# Substitutions in a minibinder against the ribosomal protein eL38

The target is the large ribosomal subunit protein eL38 from Eukaryota; the sequence used here may be one domain of it.

Target sequence: MRKCRAHFRFLRSGCGVLSKPNRSTVPRVSVTALQPRKIEEIKDFLLTARRKDAKSVKIKKNKDNVKFKVRCSRYLYTLVITDKEKAEKLKQSLPPGLAVKELK

Starting minibinder, 93 residues: PGSEEMFKVQDLTDDFMDILDDFKQAVKKRSSGLRKKKKEFKKKFKDILKKLYALAPKMPRRERREVYEVIREMRQEYNFVVAEAIAVIKKNQ

Backbone model:
Amino acid sequence: MRKCRAHFRFLRSGCGVLSKPNRSTVPRVSVTALQPRKIEEIKDFLLTARRKDAKSVKIKKNKDNVKFKVRCSRYLYTLVITDKEKAEKLKQSLPPGLAVKELK
Amino acid sequence: PGSEEMFKVQDLTDDFMDILDDFKQAVKKRSSGLRKKKKEFKKKFKDILKKLYALAPKMPRRERREVYEVIREMRQEYNFVVAEAIAVIKKNQ
């Protein structure tokens, strides 16, 4: 079985470390940039949602959690909340001009 | 012009990560009905691939290359997890 998955994930997360001397015609940073970025804390999500390049927020309610996804110019940022009360308060704290859509 | 398609690619990648995580959990827990869940995972993955292949021709060559790289990475992850699932299913036989 291939066990190198965790090691490759580590290297991908550190793509800034590998920057400068690249001869790649297709930078790994570009492929990594397509992956969603996880946010760990509610306050960081709010800061991201307040960015001038934040375009919209999508909210997905799952059985065990609620996911908030803010679309910015370059990345889709995702916060996962298990406390539904905190999720509802976060929804009400989003910037007023930001488009919000609930997914099913 | 290519930025709208790239947003859709990122959304599809996020969808793939969701179904991948769900299936990985089922494999780790040795869930009942793993054969059925593997079938459903395959169907959802094929649907995501269909959408990605539909987007690629609408994109500039540079961005198309990035989409094909994403597809290749998705296939690698898919193959790895499915192989793991098959091993679990065989042990239960």
């Amino acid at each position: 079985m291939r066990k190198c998955r965790a090691h490759f994930r580590f290297l991908r997360s550190g793509c800034g470390v590998l920057s400068k001397p690249n001869r790649s015609t297709v930078p790994r940073v570009s492929v990594t940039a397509l992956q969603p970025r996880k946010i760990e804390e509610i306050k960081d999500f709010l800061l991201t949602a307040r960015r001038k390049d934040a375009k919209s927020v999508k909210i997905k309610k799952n059985k065990d959690n609620v996911k908030f996804k803010v679309r910015c110019s370059r990345y889709l940022y995702t916060l996962v909340i298990t406390d539904k009360e905190k999720a509802e308060k976060l929804k009400q704290s989003l910037p007023p001009g930001l488009a919000v859509k609930e997914l099913k | 012009p290519g930025s709208e398609e790239m947003f859709k690619v990122q959304d599809l990648t996020d969808d793939f990560m969701d179904i991948l995580d769900d299936f990985k959990q089922a494999v780790k827990k040795r869930s009942s009905g793993l054969r059925k869940k593997k079938k459903e995972f395959k169907k959802k993955f094929k649907d995501i691939l269909k959408k990605l292949y539909a987007l690629a021709p609408k994109m500039p060559r540079r961005e198309r290359r990035e989409v094909y790289e994403v597809i290749r990475e998705m296939r690698q992850e898919y193959n790895f997890v499915v192989a793991e699932a098959i091993a679990v299913i065989k042990k239960n036989q």

The structures and the outcomes below are all computed: a structure prediction model scores each interface and that score decides how a design is labelled, with no assay behind it, so whether any of these designs really binds is unknown.

## Asp14→Pro and Phe80→Leu

The first design carries two substitutions in the starting binder. Asp14 lies in helix 1 and Phe80 in helix 3. The model does not place the starting binder reliably on eL38, so neither residue can be assigned a contact with the target.

With Asp14→Pro and Phe80→Leu together, this binder is predicted to grip the target worse. The new design has no dependable placement either, so the contacts cannot explain the result. Proline is a poor fit inside a helix, which may contribute, but the two changes are not separated here. The starting binder remains the working design.

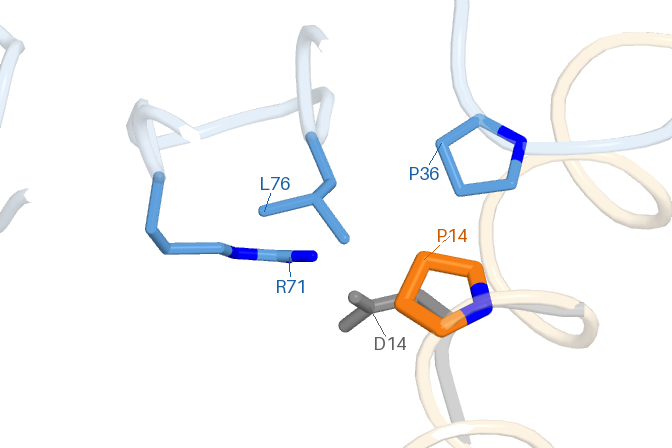
Close-up of Asp14→Pro, with the old side chain in gray, the new one in orange and target residues Pro36, Arg71 and Leu76 in blue; the old binder is laid onto the new pose. Dashes in these pictures mark polar contacts in a single prediction; the text counts only contacts that most of the models share.

## Phe7→Leu

Phe7 sits near the start of helix 1. In the starting binder its surroundings on the target are undefined, for want of a reliable placement.

Applied to this binder, Phe7→Leu is predicted to be beneficial for binding the target. Leu7 now rests against the target's Arg71, a strand residue. A plausible reading is that the smaller, still greasy leucine fits more easily beside the arginine side chain than the bulkier aromatic ring does, although the missing contacts of Phe7 leave this untested. Leu7 is kept and becomes part of the working design.

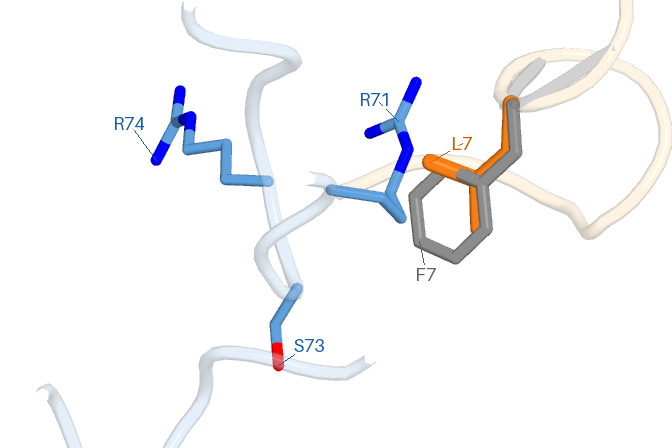
Close-up of Phe7→Leu beside target residues Arg71, Ser73 and Arg74, with the old binder laid onto the new pose.

## Arg72→Tyr

The next substitution is in helix 3. In the working design, Arg72 makes only a glancing contact with the target's Val26.

In simulations of the complex with eL38, the Arg72→Tyr variant is predicted to bind about as favorably as the working design. Tyr72 has no lasting contact with the target, and the binder settles in a somewhat different pose. Since the arginine contributes so little contact, its loss probably costs little. Tyr72 is not adopted, and Arg72 stays.

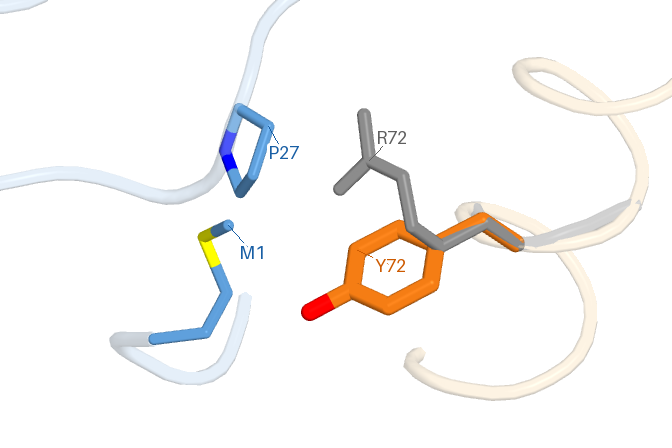
Close-up of Arg72→Tyr with target residues Met1 and Pro27, the old binder laid onto the new pose.

## Glu73→Lys

Glu73 is the neighboring residue in helix 3. In the working design it lies against the target's Arg28, a pairing of opposite charges that looks reasonable on paper.

With Glu73→Lys, this binder is predicted to grip the target far better. Yet Lys73 itself keeps no lasting contact with eL38. What changes is the pose, and with it the contacts of helix 1: the binder's Gln10 now lies against the target's Tyr75 and its side chain hydrogen-bonds to the backbone of Leu76, while Thr13 meets Pro36. The predicted gain therefore seems to come from the new placement, not from any direct contact of the lysine; why this substitution favors that placement is not evident from the contacts. Lys73 is carried forward.

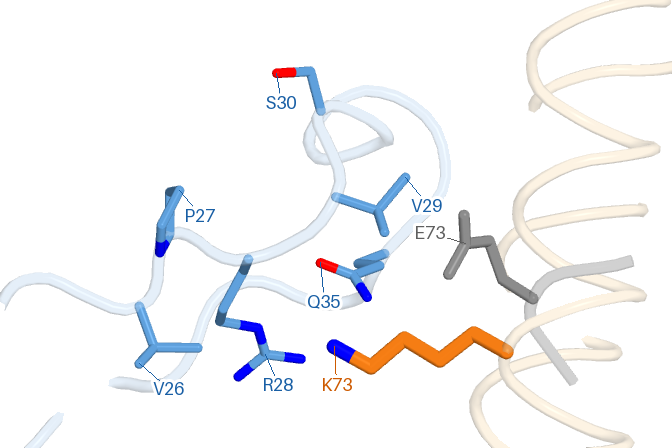
Close-up of Glu73→Lys with target residues Val26, Pro27, Arg28, Val29, Ser30 and Gln35.

## Thr13→Met and Val67→Ala

This design changes one residue in each of two helices. Thr13, in helix 1, lies against the target's Pro36, and its side chain hydrogen-bonds to the backbone of Leu34; both target residues are in loops. Val67, in helix 3, only grazes Leu34.

Applied to this binder, the pair Thr13→Met and Val67→Ala is predicted to be detrimental to binding the target. Met13 moves its contacts to Leu34 and Gln35, and Ala67 still grazes Leu34. Methionine lacks the hydroxyl group of threonine, so the loss of the hydrogen bond is a likely part of the predicted cost, but the design does not show how much belongs to either change. Both are dropped.

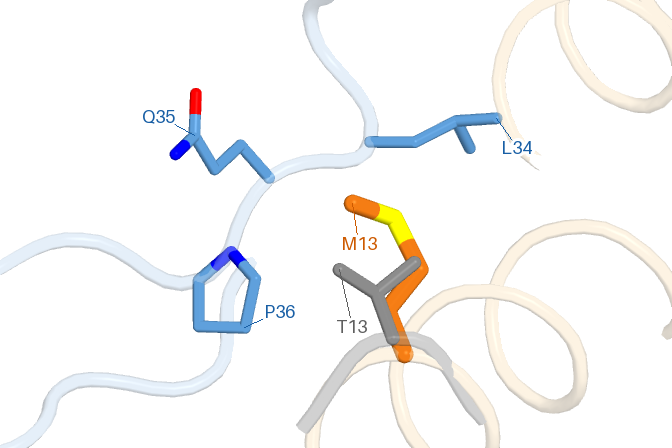
Close-up of Thr13→Met with target residues Leu34, Gln35 and Pro36.

## Asp21→Asn and Glu66→Trp

Asp21, in helix 1, forms a salt bridge with the target's Lys67. Glu66, in helix 3, lies against Leu34. This design replaces both.

In simulations of the complex with eL38, the Asp21→Asn and Glu66→Trp variant is predicted to bind far less favorably than the working design. Asn21 loses touch with the target, while Trp66 still lies against Leu34. The pose shifts: Thr13 now reaches Leu34 and Lys73 reaches Val29, but Met6 and Val9 both leave Leu34, and the hydrogen bond from the backbone of Leu7 to Arg71 disappears. Asparagine carries no charge and cannot replace the salt bridge, which probably matters, though the tryptophan arrives at the same time and may share the blame. Neither change is retained.

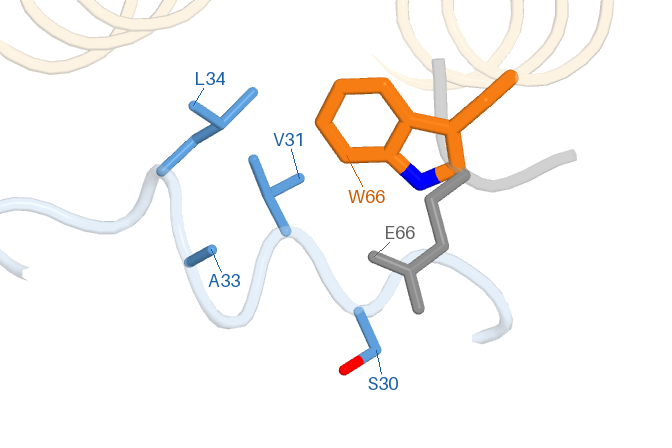
Close-up of Glu66→Trp with target residues Ser30, Val31, Ala33 and Leu34.

## Glu66→Lys

Here position 66 is changed alone. As before, Glu66 lies against the target's Leu34 in the working design.

With Glu66→Lys, this binder is predicted to grip the target worse. Lys66 makes only slight contact with Val31 and Leu34. Helix 1 suffers too: Leu7 loses its backbone hydrogen bond to Arg71, and Gln10 loses both its side-chain hydrogen bond to the backbone of Ala33 and its contact with Tyr75. One inference is that a positive charge is less welcome than a negative one at this position, because the target is rich in lysine and arginine. Glu66 stays.

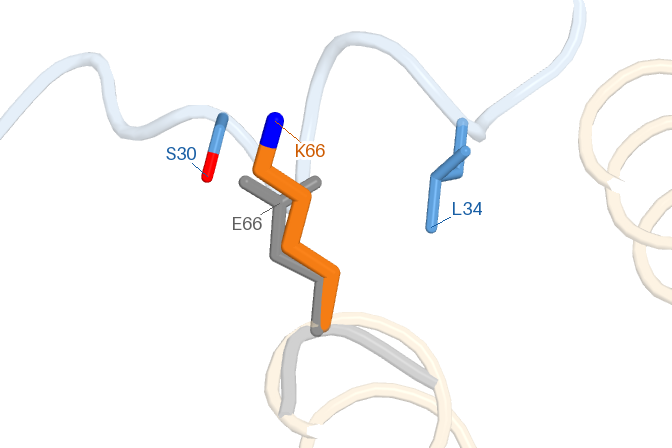
Close-up of Glu66→Lys with target residues Ser30 and Leu34, the old binder laid onto the new pose.

## Arg62→Ser

Arg62 is also in helix 3, but it has no lasting contact with eL38 in the working design.

Applied to this binder, Arg62→Ser is predicted to be detrimental to binding the target. Ser62 makes no lasting contact either. The one difference in contacts is elsewhere in helix 3, where the binder's Glu69 no longer lies against the target's Val31. That is a thin basis for an explanation, and the cause remains open. Arg62 is kept.

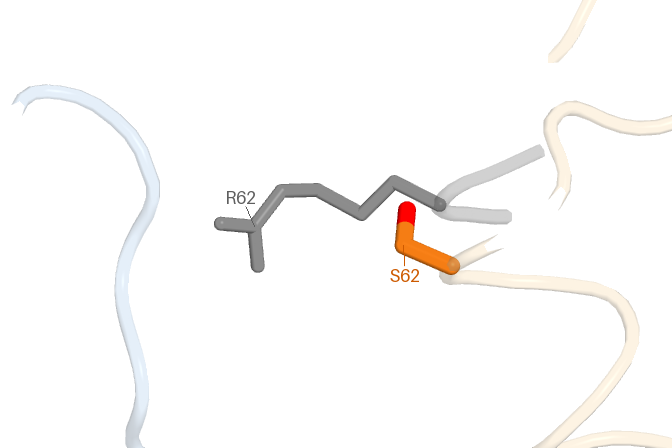
Close-up of Arg62→Ser, with no target residue close enough to be drawn.

## Asp14→Met

Position 14, in helix 1, returns, this time on its own and in a binder with a defined pose. Asp14 lies against the target's Pro36, Lys69 and Leu76, and it forms a salt bridge with Lys69.

In simulations of the complex with eL38, the Asp14→Met variant is predicted to bind far less favorably than the working design. The model no longer finds a dependable placement, so Met14 has no contacts to report. Methionine could still offer a greasy surface to Pro36 and Leu76, but it has no charge to pair with Lys69, and this is the likely reason for the predicted loss. Asp14 remains.

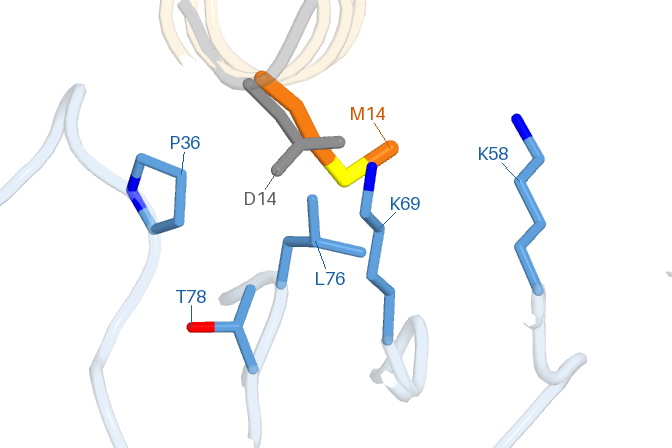
Close-up of Asp14→Met with target residues Pro36, Lys58, Lys69, Leu76 and Thr78, the variant laid onto the earlier design's pose.

## Leu7→Asp and Asp14→Tyr

Both substitutions fall in helix 1. Leu7 lies against the target's Arg71 and Arg74 and hydrogen-bonds to Arg71 through its own backbone. Asp14 has the contacts just described, including the salt bridge with Lys69.

With Leu7→Asp and Asp14→Tyr, this binder is predicted to grip the target far worse, and its placement on eL38 is again lost. Tyrosine is neutral, so it probably cannot stand in for the charge of Asp14. The contribution of Asp7 cannot be judged from this design, because position 14 changes with it. The working design is unchanged.

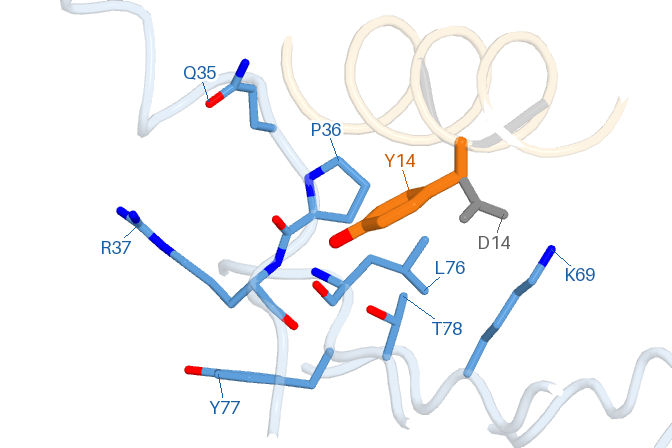
Close-up of Asp14→Tyr with target residues Gln35, Pro36, Arg37, Lys69, Leu76, Tyr77 and Thr78, the variant laid onto the earlier design's pose.

## Leu7→Trp and Glu66→Ile

This design pairs a large aromatic residue at position 7 with a greasy one at position 66. The residues they replace are Leu7, in contact with Arg71 and Arg74, and Glu66, in contact with Leu34.

Applied to this binder, Leu7→Trp and Glu66→Ile are together predicted to be strongly detrimental to binding the target. Trp7 is not idle: it lies against Lys55, Arg71 and Ser73, and its side chain hydrogen-bonds to the backbone of Ser73. But the pose shifts, Ile66 merely brushes Ser30, Val9 leaves Leu34, and Gln10 loses both Tyr75 and its hydrogen bond to the backbone of Ala33. The size of tryptophan may force the shift, though isoleucine could equally be involved. Both substitutions are set aside.

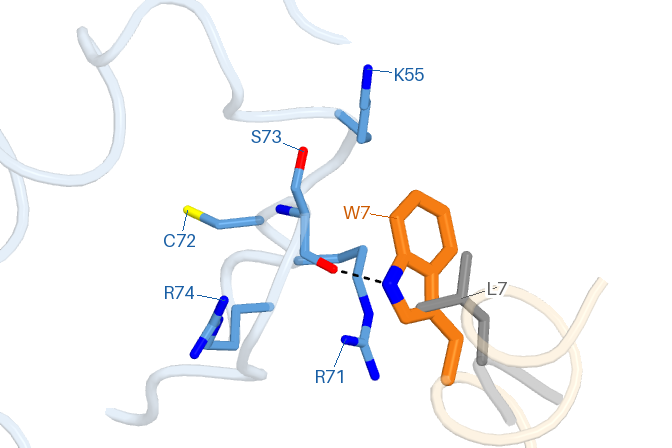
Close-up of Leu7→Trp with target residues Lys55, Arg71, Cys72, Ser73 and Arg74.

## Asp11→Glu

Asp11, in helix 1, forms a salt bridge with the target's Arg71. The substitution keeps the charge and lengthens the side chain.

In simulations of the complex with eL38, the Asp11→Glu variant is predicted to bind less favorably than the working design. Glu11 actually forms salt bridges with two target residues, Lys58 and Arg71. Against this, Leu7 loses its backbone hydrogen bond to Arg71 and its contact with Arg74, and Gln10 leaves Tyr75. The longer side chain probably fits less well here, so that an added charge pair does not make up for the neighbors' losses. Asp11 stays.

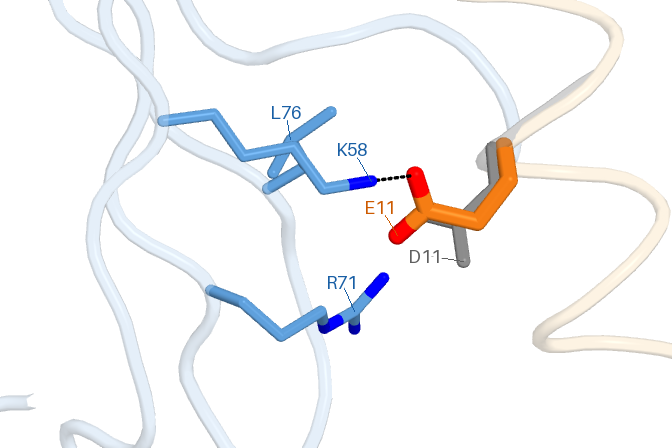
Close-up of Asp11→Glu with target residues Lys58, Arg71 and Leu76.

## Leu7→Glu and Asp18→Gln

Leu7 is replaced again, now together with Asp18, which lies further along helix 1. Asp18 rests against the target's Lys60 and forms salt bridges with Lys67 and Lys69.

With Leu7→Glu and Asp18→Gln, this binder is predicted to grip the target far worse, and the model offers no dependable placement. Glutamine is neutral and cannot keep the two salt bridges, which is a reasonable explanation, but the change at Leu7 may contribute as well. The working design keeps both original residues.

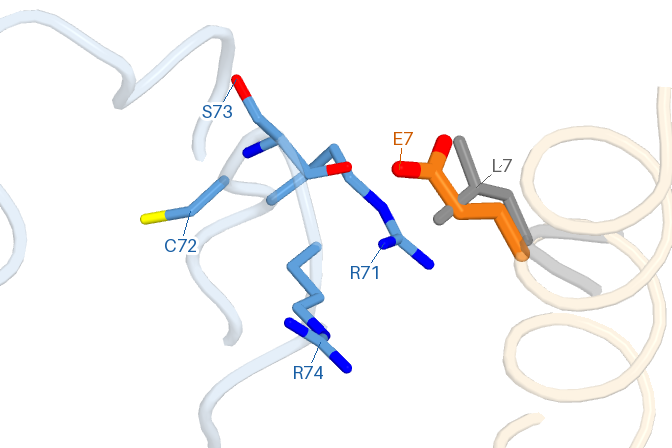
Close-up of Leu7→Glu with target residues Arg71, Cys72, Ser73 and Arg74, the variant laid onto the earlier design's pose.

## Asp18→Gln and Gln25→Arg

Asp18→Gln appears with a different partner. Gln25, toward the end of helix 1, has only a marginal contact with the target's Asp64, whereas Asp18 has its two salt bridges and its contact with Lys60.

Applied to this binder, Asp18→Gln and Gln25→Arg are together predicted to be strongly detrimental to binding the target. Once more the placement is lost. An arginine near Asp64 is not an obvious problem in terms of charge, so the missing negative charge at position 18 is the likelier cause, though not a proven one, since the two changes arrive together. Neither is adopted.

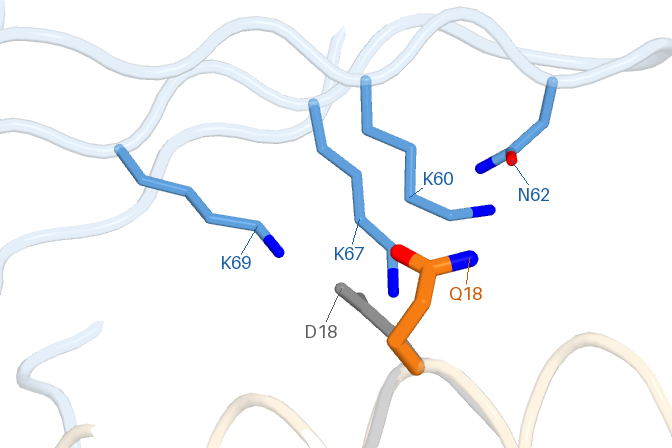
Close-up of Asp18→Gln with target residues Lys60, Asn62, Lys67 and Lys69, the variant laid onto the earlier design's pose.

## Asp14→Gln

Position 14 is now changed alone to a polar but neutral residue. Asp14 still contacts Pro36, Lys69 and Leu76 and holds its salt bridge with Lys69.

In simulations of the complex with eL38, the Asp14→Gln variant is predicted to bind far less favorably than the working design, and no reliable placement survives. Glutamine is polar, as aspartate is, yet the outcome resembles that of methionine. What both replacements lack is the negative charge, which is therefore the probable requirement. Asp14 is retained.

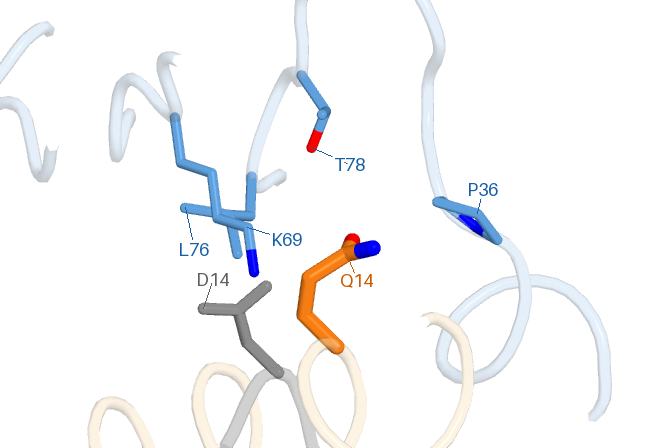
Close-up of Asp14→Gln with target residues Pro36, Lys69, Leu76 and Thr78.

## Gly2→Pro and Met6→Val

These substitutions lie at the binder's N-terminal end. Gly2, in the loop before helix 1, just reaches the target's Arg74. Met6, in helix 1, lies against Leu34.

With Gly2→Pro and Met6→Val, this binder is predicted to grip the target far better. Pro2 now rests firmly against Arg74, Val6 keeps the contact with Leu34, and Gln10 gains one with Gln35. In exchange, Leu7 leaves Arg74 and Asp14 leaves Pro36. Proline has more surface to offer than glycine, which may explain the closer contact with Arg74, but the two changes come together and the predicted gain cannot be divided between them. Both are carried into the working design.

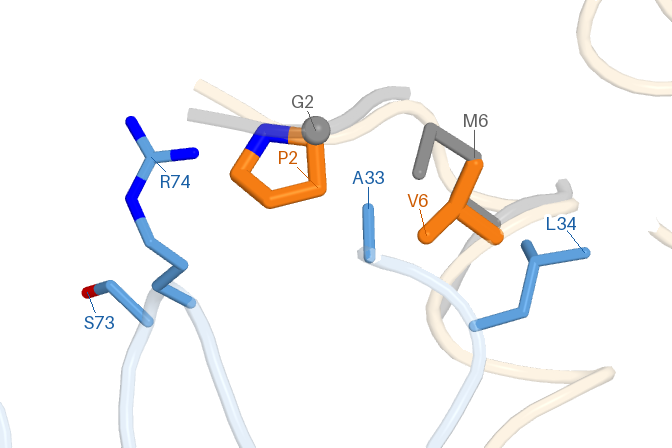
Close-up of Met6→Val and Gly2→Pro with target residues Ala33, Leu34, Ser73 and Arg74.

## Val70→Leu

Val70, in helix 3, lies against the target's Leu34, alongside Glu66.

Applied to this binder, Val70→Leu is predicted to be roughly neutral for binding the target. Leu70 gives up Leu34 for a faint contact with Gln35, and Glu66 also leaves Leu34. Both residues are greasy and close in size, which may be why so little changes overall; the contacts alone would suggest a loss. Val70 is kept.

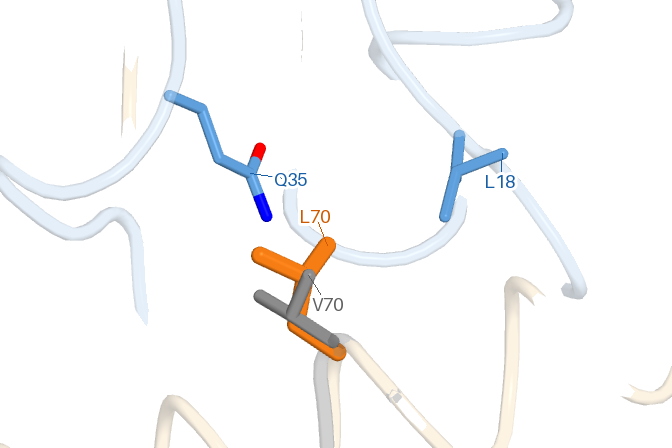
Close-up of Val70→Leu with target residues Leu18 and Gln35, the old binder laid onto the new pose.

## Lys28→Arg and Lys29→His

Both residues are near the end of helix 1. Lys28 has no lasting contact with eL38, while Lys29 forms a salt bridge with the target's Asp64.

In simulations of the complex with eL38, the Lys28→Arg and Lys29→His variant is predicted to bind about as favorably as the working design. Arg28 remains out of contact, and His29 only skims Asp64. The salt bridge to Asp64 probably adds little to the predicted strength. The two lysines stay.

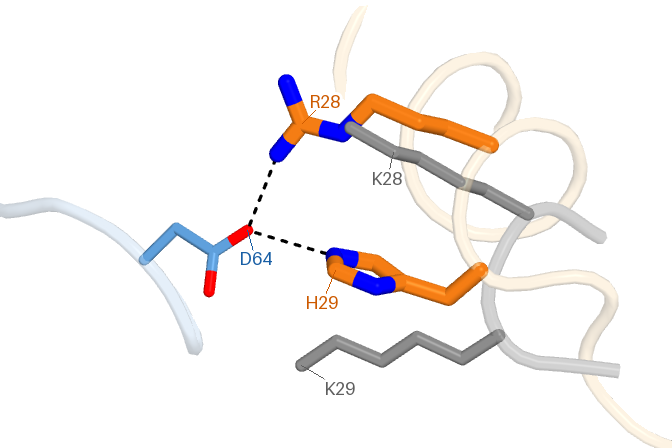
Close-up of Lys29→His and Lys28→Arg with target residue Asp64.

## The best design

The best design overall is the starting binder with four substitutions: Gly2→Pro, Met6→Val, Phe7→Leu and Glu73→Lys. It is predicted to bind far better than the starting binder, and the model now places it with confidence.

Final sequence: PPSEEVLKVQDLTDDFMDILDDFKQAVKKRSSGLRKKKKEFKKKFKDILKKLYALAPKMPRRERREVYEVIRKMRQEYNFVVAEAIAVIKKNQ

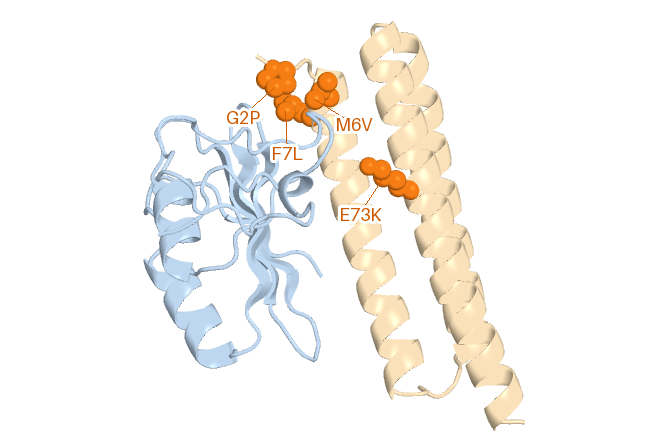
The whole final complex, with the target in pale blue, the binder in pale orange and the side chains that differ from the start as orange spheres.

## What eL38 asks of a binder

The predictions favor a helix that sets a row of acidic side chains against the target's lysines and arginines. In the final model, the binder's Asp11 pairs with Arg71, Asp14 with Lys69, Asp18 with Lys67 and Lys69, Asp21 with Lys67, and Asp22 with Lys60. The evidence is firmest at position 14, where two neutral replacements made alone, methionine and glutamine, are each predicted to be far worse. At position 18 the same need is likely, and at 21 possible, but those residues change only in company. Charge is not the whole requirement: at position 11, aspartate is favored over the longer glutamate.

Near the target's Leu34, the final model places valines at positions 6, 9 and 70. Leucine is predicted to do about as well at 70, position 9 is never varied, and Val6 arrives together with Pro2, so its own share is unknown. Position 7 favors leucine over phenylalanine; tryptophan, aspartate and glutamate there appear only in designs that carry a second change and are predicted to be far worse. Gln10 is a hub, with side-chain hydrogen bonds to Arg71 and to the backbones of Ala33, Arg74 and Leu76, and several designs with weaker predictions disturb its contacts. Thr13 meets Pro36, and its replacement by methionine, made alongside another change, is not favored.

On helix 3, glutamate at position 66 is favored over lysine, while at position 73 lysine is favored over glutamate without touching the target itself. A basic residue is thus not ruled out everywhere, and its effect has to be judged position by position. Above all, the predictions advise against neutralizing the acidic row of helix 1, and against bulky or lengthened side chains that may disturb the contacts around Leu7 and Gln10.